# Side-chain substitutions in a minibinder against a nucleotidyl transferase domain protein

The target was a polymerase nucleotidyl transferase domain-containing protein from Selenomonadaceae.

Target sequence: MATWGTFAKPYQNITRIFPTQQADVGRMIDVCRDNPNIKKIVIFGSSVTPLCNPWSDIDIYFEMLEPPKRYPSIGSHTAVFDKWDNFSVDEALKREIDETGVTVYERQEKEIA

Starting minibinder sequence: MNEYEKKVLLNADNMGEQMGKRVRKKGLSKKEAYELMNKVVKKLRKYFPKEITEKVEKEMEKALQ

Folding the sequences together gives this model.
Amino acid sequence: MATWGTFAKPYQNITRIFPTQQADVGRMIDVCRDNPNIKKIVIFGSSVTPLCNPWSDIDIYFEMLEPPKRYPSIGSHTAVFDKWDNFSVDEALKREIDETGVTVYERQEKEIA
Amino acid sequence: MNEYEKKVLLNADNMGEQMGKRVRKKGLSKKEAYELMNKVVKKLRKYFPKEITEKVEKEMEKALQ
Repeated sequence: MATWGTFAKPYQNITRIFPTQQADVGRMIDVCRDNPNIKKIVIFGSSVTPLCNPWSDIDIYFEMLEPPKRYPSIGSHTAVFDKWDNFSVDEALKREIDETGVTVYERQEKEIA
Repeated sequence: MNEYEKKVLLNADNMGEQMGKRVRKKGLSKKEAYELMNKVVKKLRKYFPKEITEKVEKEMEKALQ
């Protein structure tokens, strides 16, 4: 599909994220790798479109094993994440995520022998 | 300029307007607001060609007036 240049480490599908937001998404991925409750991270909304503003909130969906007590955070930097998870989204929002979202992290399962 | 950058160019006026409004909401002095605008435009040049950043800057400045 159409892609941007790379402005962060080469995370999965990072070139589909609006250039000014790639670094913050990358930091979130790094934080989440060590959290076994998080199976998958999907970015959606304006951040995956050319219509994004550099200071737009980043819509992020976490696929989790168990309902969270607290969402992952990267601190108080430039971007604000609007956070969702698979236990809290309604059907309409889940469909938007499935149809338009970009997976940027997926926890690897053991290879099937 | 690639196809994605061309689409950003078409949206540059809106982008600049929204960013300028956000700066204005910060309640900064005019001098501080222009300094922030200049800083962010300089940063945008790392990601986008001059055609885009000049349009963004013009619309940001308009929103700050």

Every structure and binding outcome here was computed, and none was measured.

## Positions across the binder's helices

The first variant carried A63L, and its predicted affinity for the target worsened. The substitution put a larger hydrophobic side chain near the end of binder helix 3. Neither the variant nor its parent sequence, the starting design, could be placed reliably on the target, so no contact explained the loss.

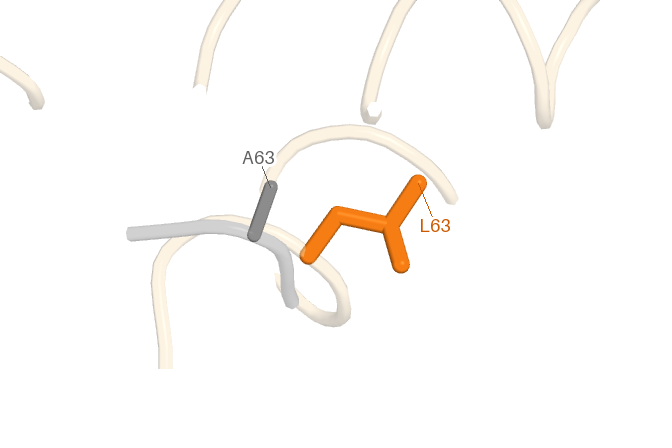
A63L, with the old side chain in gray and the new one in orange; target residues, blue in close-ups, are too distant to appear here. Throughout, dashed lines are the polar contacts of just the one model drawn; only those that persist from model to model count as bonds in the text.

The M15H variant was predicted to engage the target less strongly than the parent sequence did. A flexible, nonpolar methionine in binder helix 1 became a more polar ring, and the binder's position stayed uncertain.

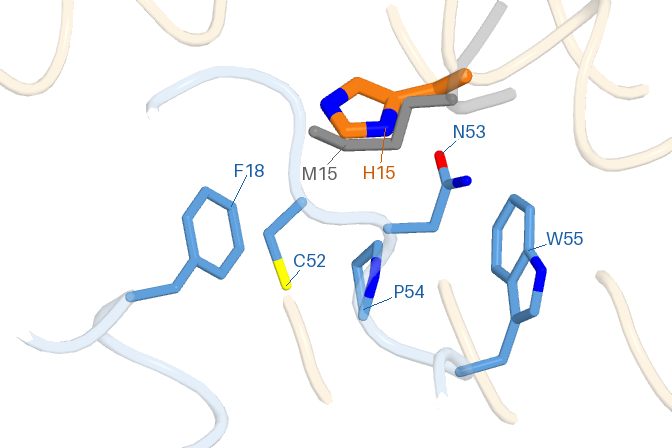
M15H, with target Phe18, Cys52, Asn53, Pro54 and Trp55.

Under K7Y+K46Q, modelled binding was impaired. The pair removed a positive charge from each of binder helices 1 and 2. With no dependable model of the complex, the loss could not be traced to either change.

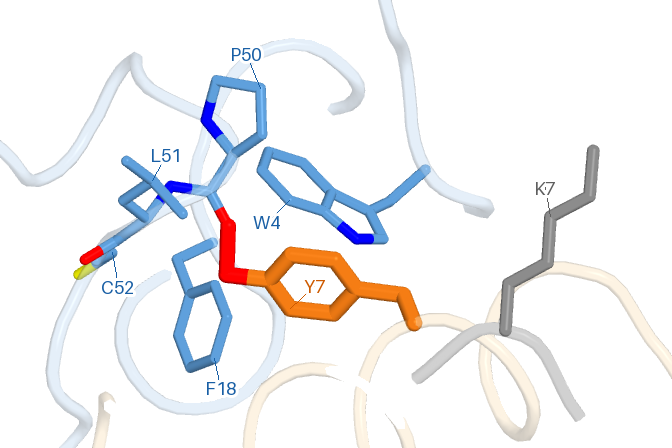
K7Y, with target Trp4, Phe18, Pro50, Leu51 and Cys52.

In the V8S+M60D variant, predicted recognition of the target was poorer than in the parent sequence. Hydrophobic residues in binder helices 1 and 3 became polar and charged, respectively. That may have cost useful packing, but the binding mode remained unresolved.

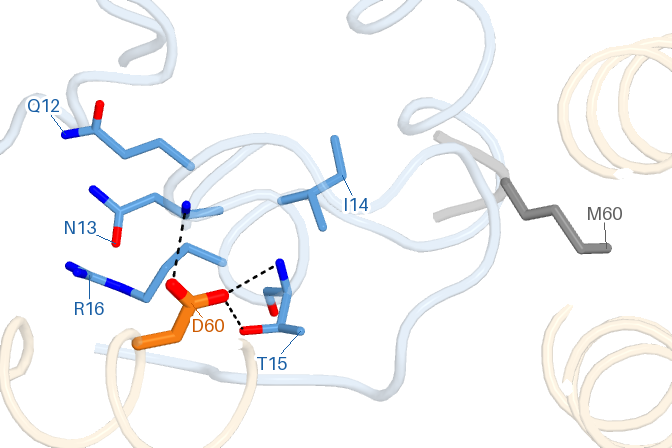
M60D, with target Gln12 through Arg16.

With F48Q, the computed association with the target was weaker than in the parent sequence. An aromatic ring in the loop after binder helix 2 gave way to a polar amide, again with no trustworthy contacts to compare. The starting design remained the parent sequence.

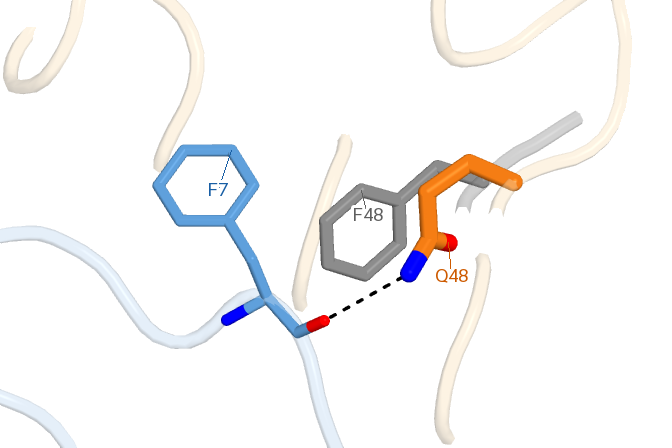
F48Q, with target Phe7.

## Binder helix 1 and the target's tryptophans

Next came E5Y, and predicted affinity improved. With Glu5 near the start of helix 1, the binder had lacked a settled position. It now had one, with Tyr5 resting against target Trp4. An aromatic ring probably suited the broad face of that tryptophan better than a charged glutamate did. E5Y was carried forward into the parent sequence.

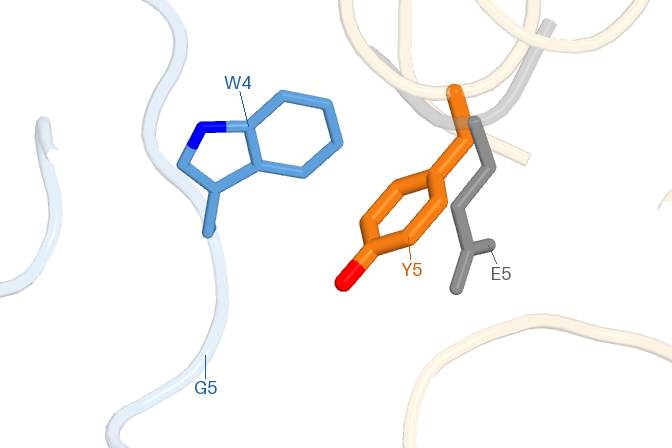
E5Y, with target Trp4 and Gly5.

The M19Y variant engaged the target less strongly in the predictions than the new parent sequence did. Met19, farther along binder helix 1, had lain against target Pro54 and Trp55, and with tyrosine there the placement became uncertain. Methionine can bend around neighboring rings, whereas a bulky, rigid tyrosine may not have fitted.

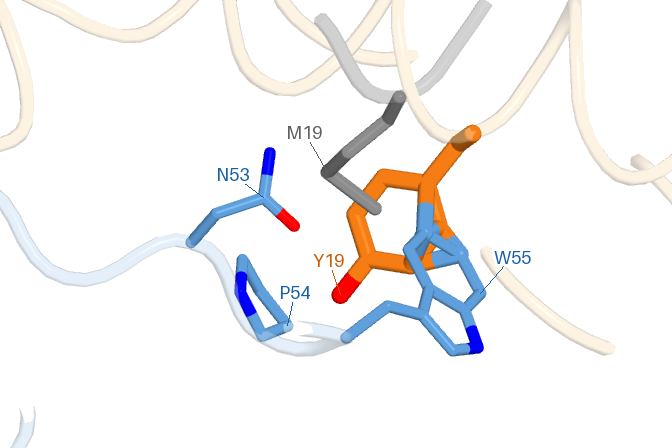
M19Y, with target Asn53, Pro54 and Trp55.

Computed binding under M15Q was impaired. Binder Met15 had contacted target Asn53, and glutamine left the complex without a reliable arrangement. The two side chains are similar in length and flexibility, so methionine's nonpolar character seemed to matter, which also fitted the earlier histidine result.

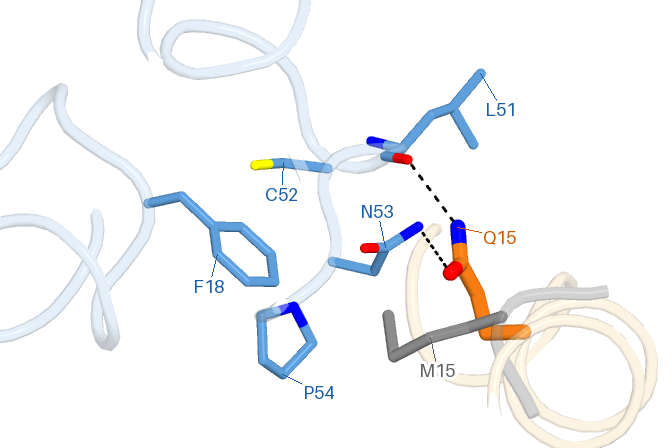
M15Q, with target Phe18 and Leu51 through Pro54.

## Binder helices 1 and 2, from target Thr3 to Pro54

In the Y4S+L44Y variant, predicted recognition was greatly improved over the parent sequence. In binder helix 1, Tyr4 had spread across target Ala2, Thr3, Trp4 and Pro50. The much smaller Ser4 kept the contact with Trp4 and formed a hydrogen bond to the backbone of Thr3. In binder helix 2, Leu44 had touched target Pro54, while Tyr44 reached both Pro54 and Thr20.

The interface also shifted elsewhere. Binder Gln18 gained contacts with target Asn53 and Trp55. Binder Met19 lost target Pro54, binder Val23 lost target Trp55, and binder Arg22 gave up its hydrogen bond to that tryptophan's backbone.

A small polar residue plausibly suited the exposed backbone of the target's N-terminal loop, while the longer tyrosine bridged two target segments. Neither substitution was tried alone, so the credit belonged to the pair. Both joined E5Y in the parent sequence.

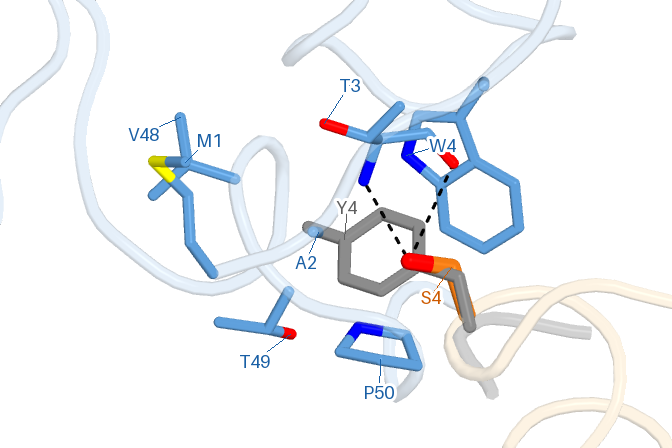
Y4S, with target Met1 through Trp4 and Val48 through Pro50.

With V40P+K43A, the modelled association was far weaker than in the parent sequence. Both positions lay in binder helix 2. Val40 had contacted target Pro54, and proline touched Trp55 as well. Lys43 had rested against target Thr20, which the short alanine scarcely reached. Binder Tyr44 picked up target Phe18, but binder Gln18 lost target Asn53 and Trp55.

Proline lacks the backbone amide hydrogen that helps hold a helix together, so it may have distorted helix 2. Shortening the lysine could also have contributed.

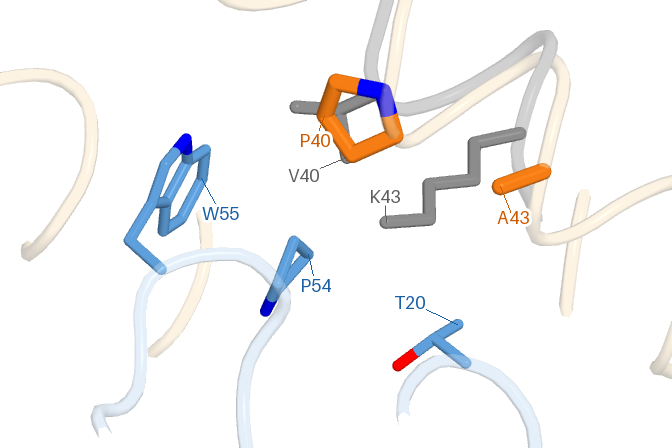
V40P+K43A, with target Thr20, Pro54 and Trp55.

## In and around the contact with target Asn53, Pro54 and Trp55

For M15H+K43A, predicted affinity worsened sharply. In the parent sequence, binder Met15 sat against target Asn53 and Pro54, and binder Lys43 against target Thr20. The variant altered both patches at once and could no longer be placed with confidence, leaving each substitution's share unclear.

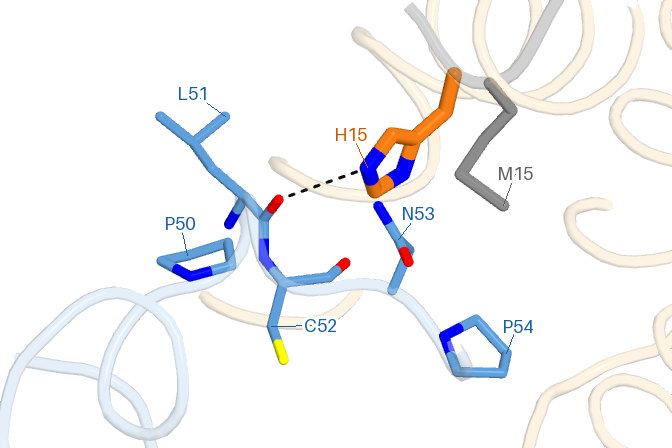
M15H from the M15H+K43A variant, with target Pro50 through Pro54.

The M15H+K39E variant was predicted to engage the target far less strongly than the parent sequence did. It replaced the same methionine and reversed a charge in binder helix 2, and no dependable binding mode emerged. Binder Lys39 had made no lasting target contact, so the histidine was the likelier cause, though this pair could not establish that.

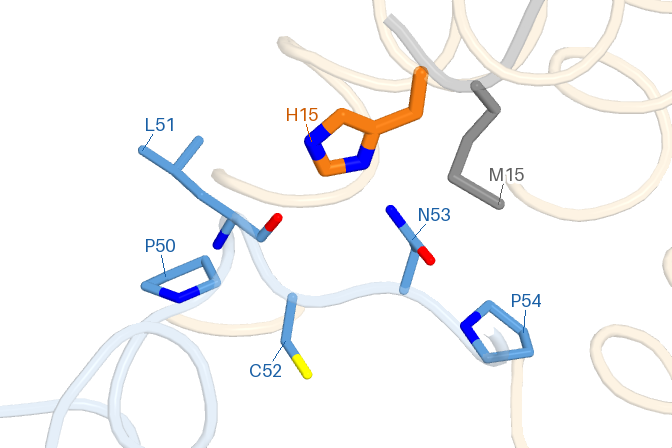
M15H from the M15H+K39E variant, with target Pro50 through Pro54.

Modelled binding under N14Y+R22K was severely impaired. In binder helix 1, Asn14 had no consistent target partner, and tyrosine only grazed target Leu51. Binder Lys22 lay against target Trp55, as arginine had. Elsewhere, binder Val40 gained target Trp55, while binder Tyr44 lost target Thr20. Arginine's flat guanidinium group may suit a tryptophan better than lysine's amine does, but the two substitutions were never separated.

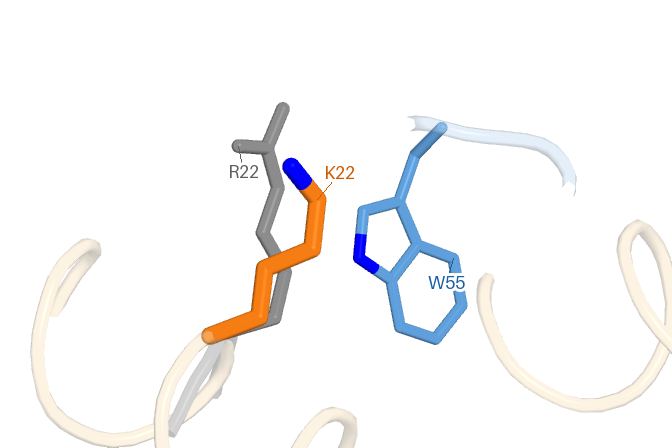
R22K, with target Trp55.

In the V23I variant, computed recognition was far poorer than in the parent sequence. Neither valine nor isoleucine at this helix 1 position kept up a target contact. Yet binder Met15 lost target Asn53 and Pro54, binder Gln18 lost Asn53, and binder Met19 regained Pro54. One extra methylene group may have altered the packing of the binder's helices enough to shift helix 1 along the target loop.

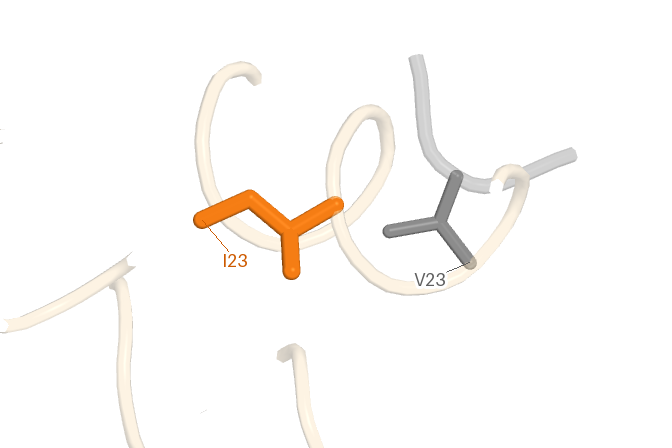
V23I, with no target residue near enough to be drawn.

With K39E+I52V, the predicted association was weaker than in the parent sequence. These positions, in binder helices 2 and 3, had no persistent target contacts before or after. Binder Met15 and Val40 both gained target Trp55, but Val40 lost target Pro54, binder Gln18 lost target Asn53, and binder Tyr44 lost target Thr20. The effect was presumably indirect, through altered charge or internal packing.

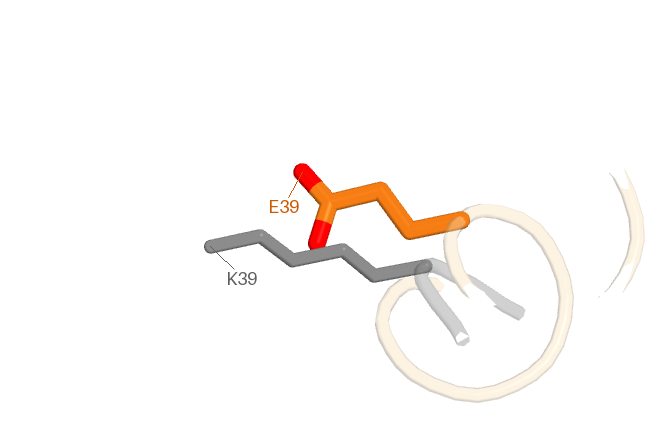
K39E, with no target residue close enough to show.

For M15H+V40P, computed affinity worsened greatly. Binder Met15 and Val40 had both met target Pro54, from different helices, with Met15 also covering target Asn53. Once both were replaced, the binder's position became uncertain. The polar ring, the proline within a helix, or both could have been responsible.

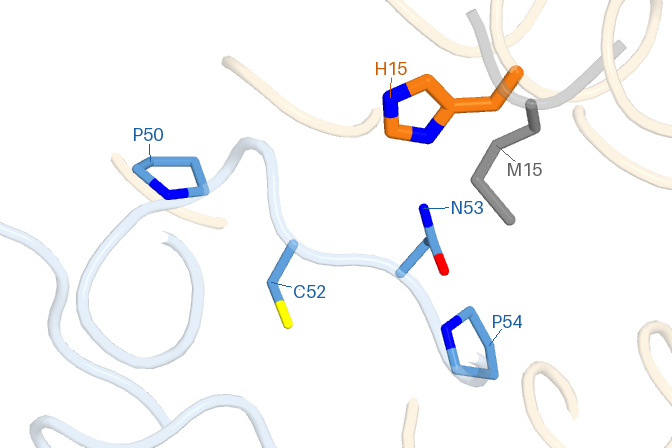
M15H from the M15H+V40P variant, with target Pro50, Cys52, Asn53 and Pro54.

The variant with M15H alone was predicted to engage the target far less strongly than the parent sequence did. Without binder Met15 against target Asn53 and Pro54, the complex again had no reliable arrangement. Histidine was probably too polar or too rigid to follow the loop's surface as methionine had. This substitution sufficed for a large loss, so the pairs containing it revealed little about K43A, K39E or V40P individually.

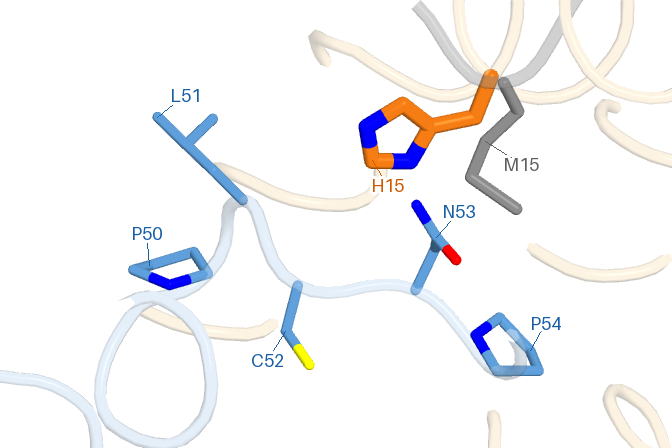
M15H, with target Pro50 through Pro54.

## The interface as a whole

The best design was E5Y+Y4S+L44Y, which had a confidently modelled interface and was predicted to bind far better than the starting design.

Final sequence: MNESYKKVLLNADNMGEQMGKRVRKKGLSKKEAYELMNKVVKKYRKYFPKEITEKVEKEMEKALQ

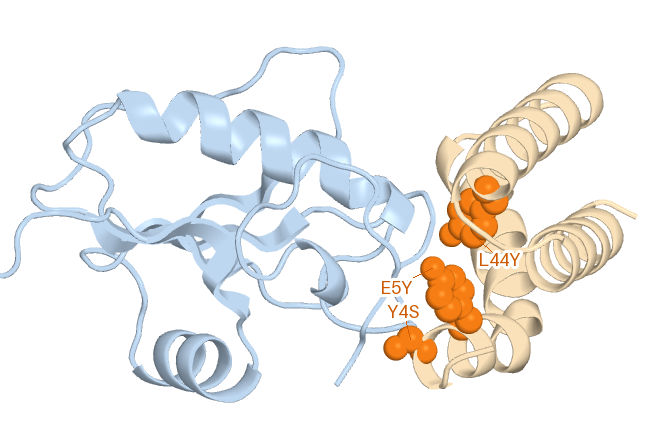
The final complex, with the target in pale blue, the binder in pale orange and the side chains changed by Y4S, E5Y and L44Y as orange spheres.

At the target's N-terminal loop, the predictions favored aromatic packing combined with hydrogen bonds to the backbone. Binder Tyr5, the only substitution shown to help on its own, lay against target Trp4 and hydrogen-bonded to the backbone of target Gly5. The binder's small, polar Asn2 and Ser4 bonded to the backbone of target Thr3. Farther along helix 1, binder Lys7 and Val8 met target Pro50, Val8 also touched target Trp4, and binder Asn11 met target Leu51.

At the target's Asn53 to Trp55 loop, the predictions favored flexible, nonpolar methionine at binder positions 15 and 19 over every replacement tried. Binder Gln18, Met19, Arg22 and Leu36 gathered around target Trp55, while binder Met15, Val40 and Tyr44 covered target Pro54.

Around target Thr20, the favored design relied largely on aromatic rings. Binder Tyr44 and the long Lys43 both reached that threonine, binder Tyr47 contacted target Phe7, Pro19 and Thr20, and binder Phe48 contacted target Trp4, Phe18 and Pro19.

The predictions argued against histidine or glutamine at binder position 15, tyrosine at 19, glutamine at 48 and isoleucine at 23, even though position 23 lay outside the final contacts. Proline at 40, alanine at 43 and lysine at 22 were also suspect, although they appeared only in pairs. Overall, the predictions favored a binder with an aromatic ring against target Trp4, small polar residues beside target Thr3, pliable nonpolar side chains along target Asn53 to Trp55, and a tyrosine spanning target Thr20 and Pro54.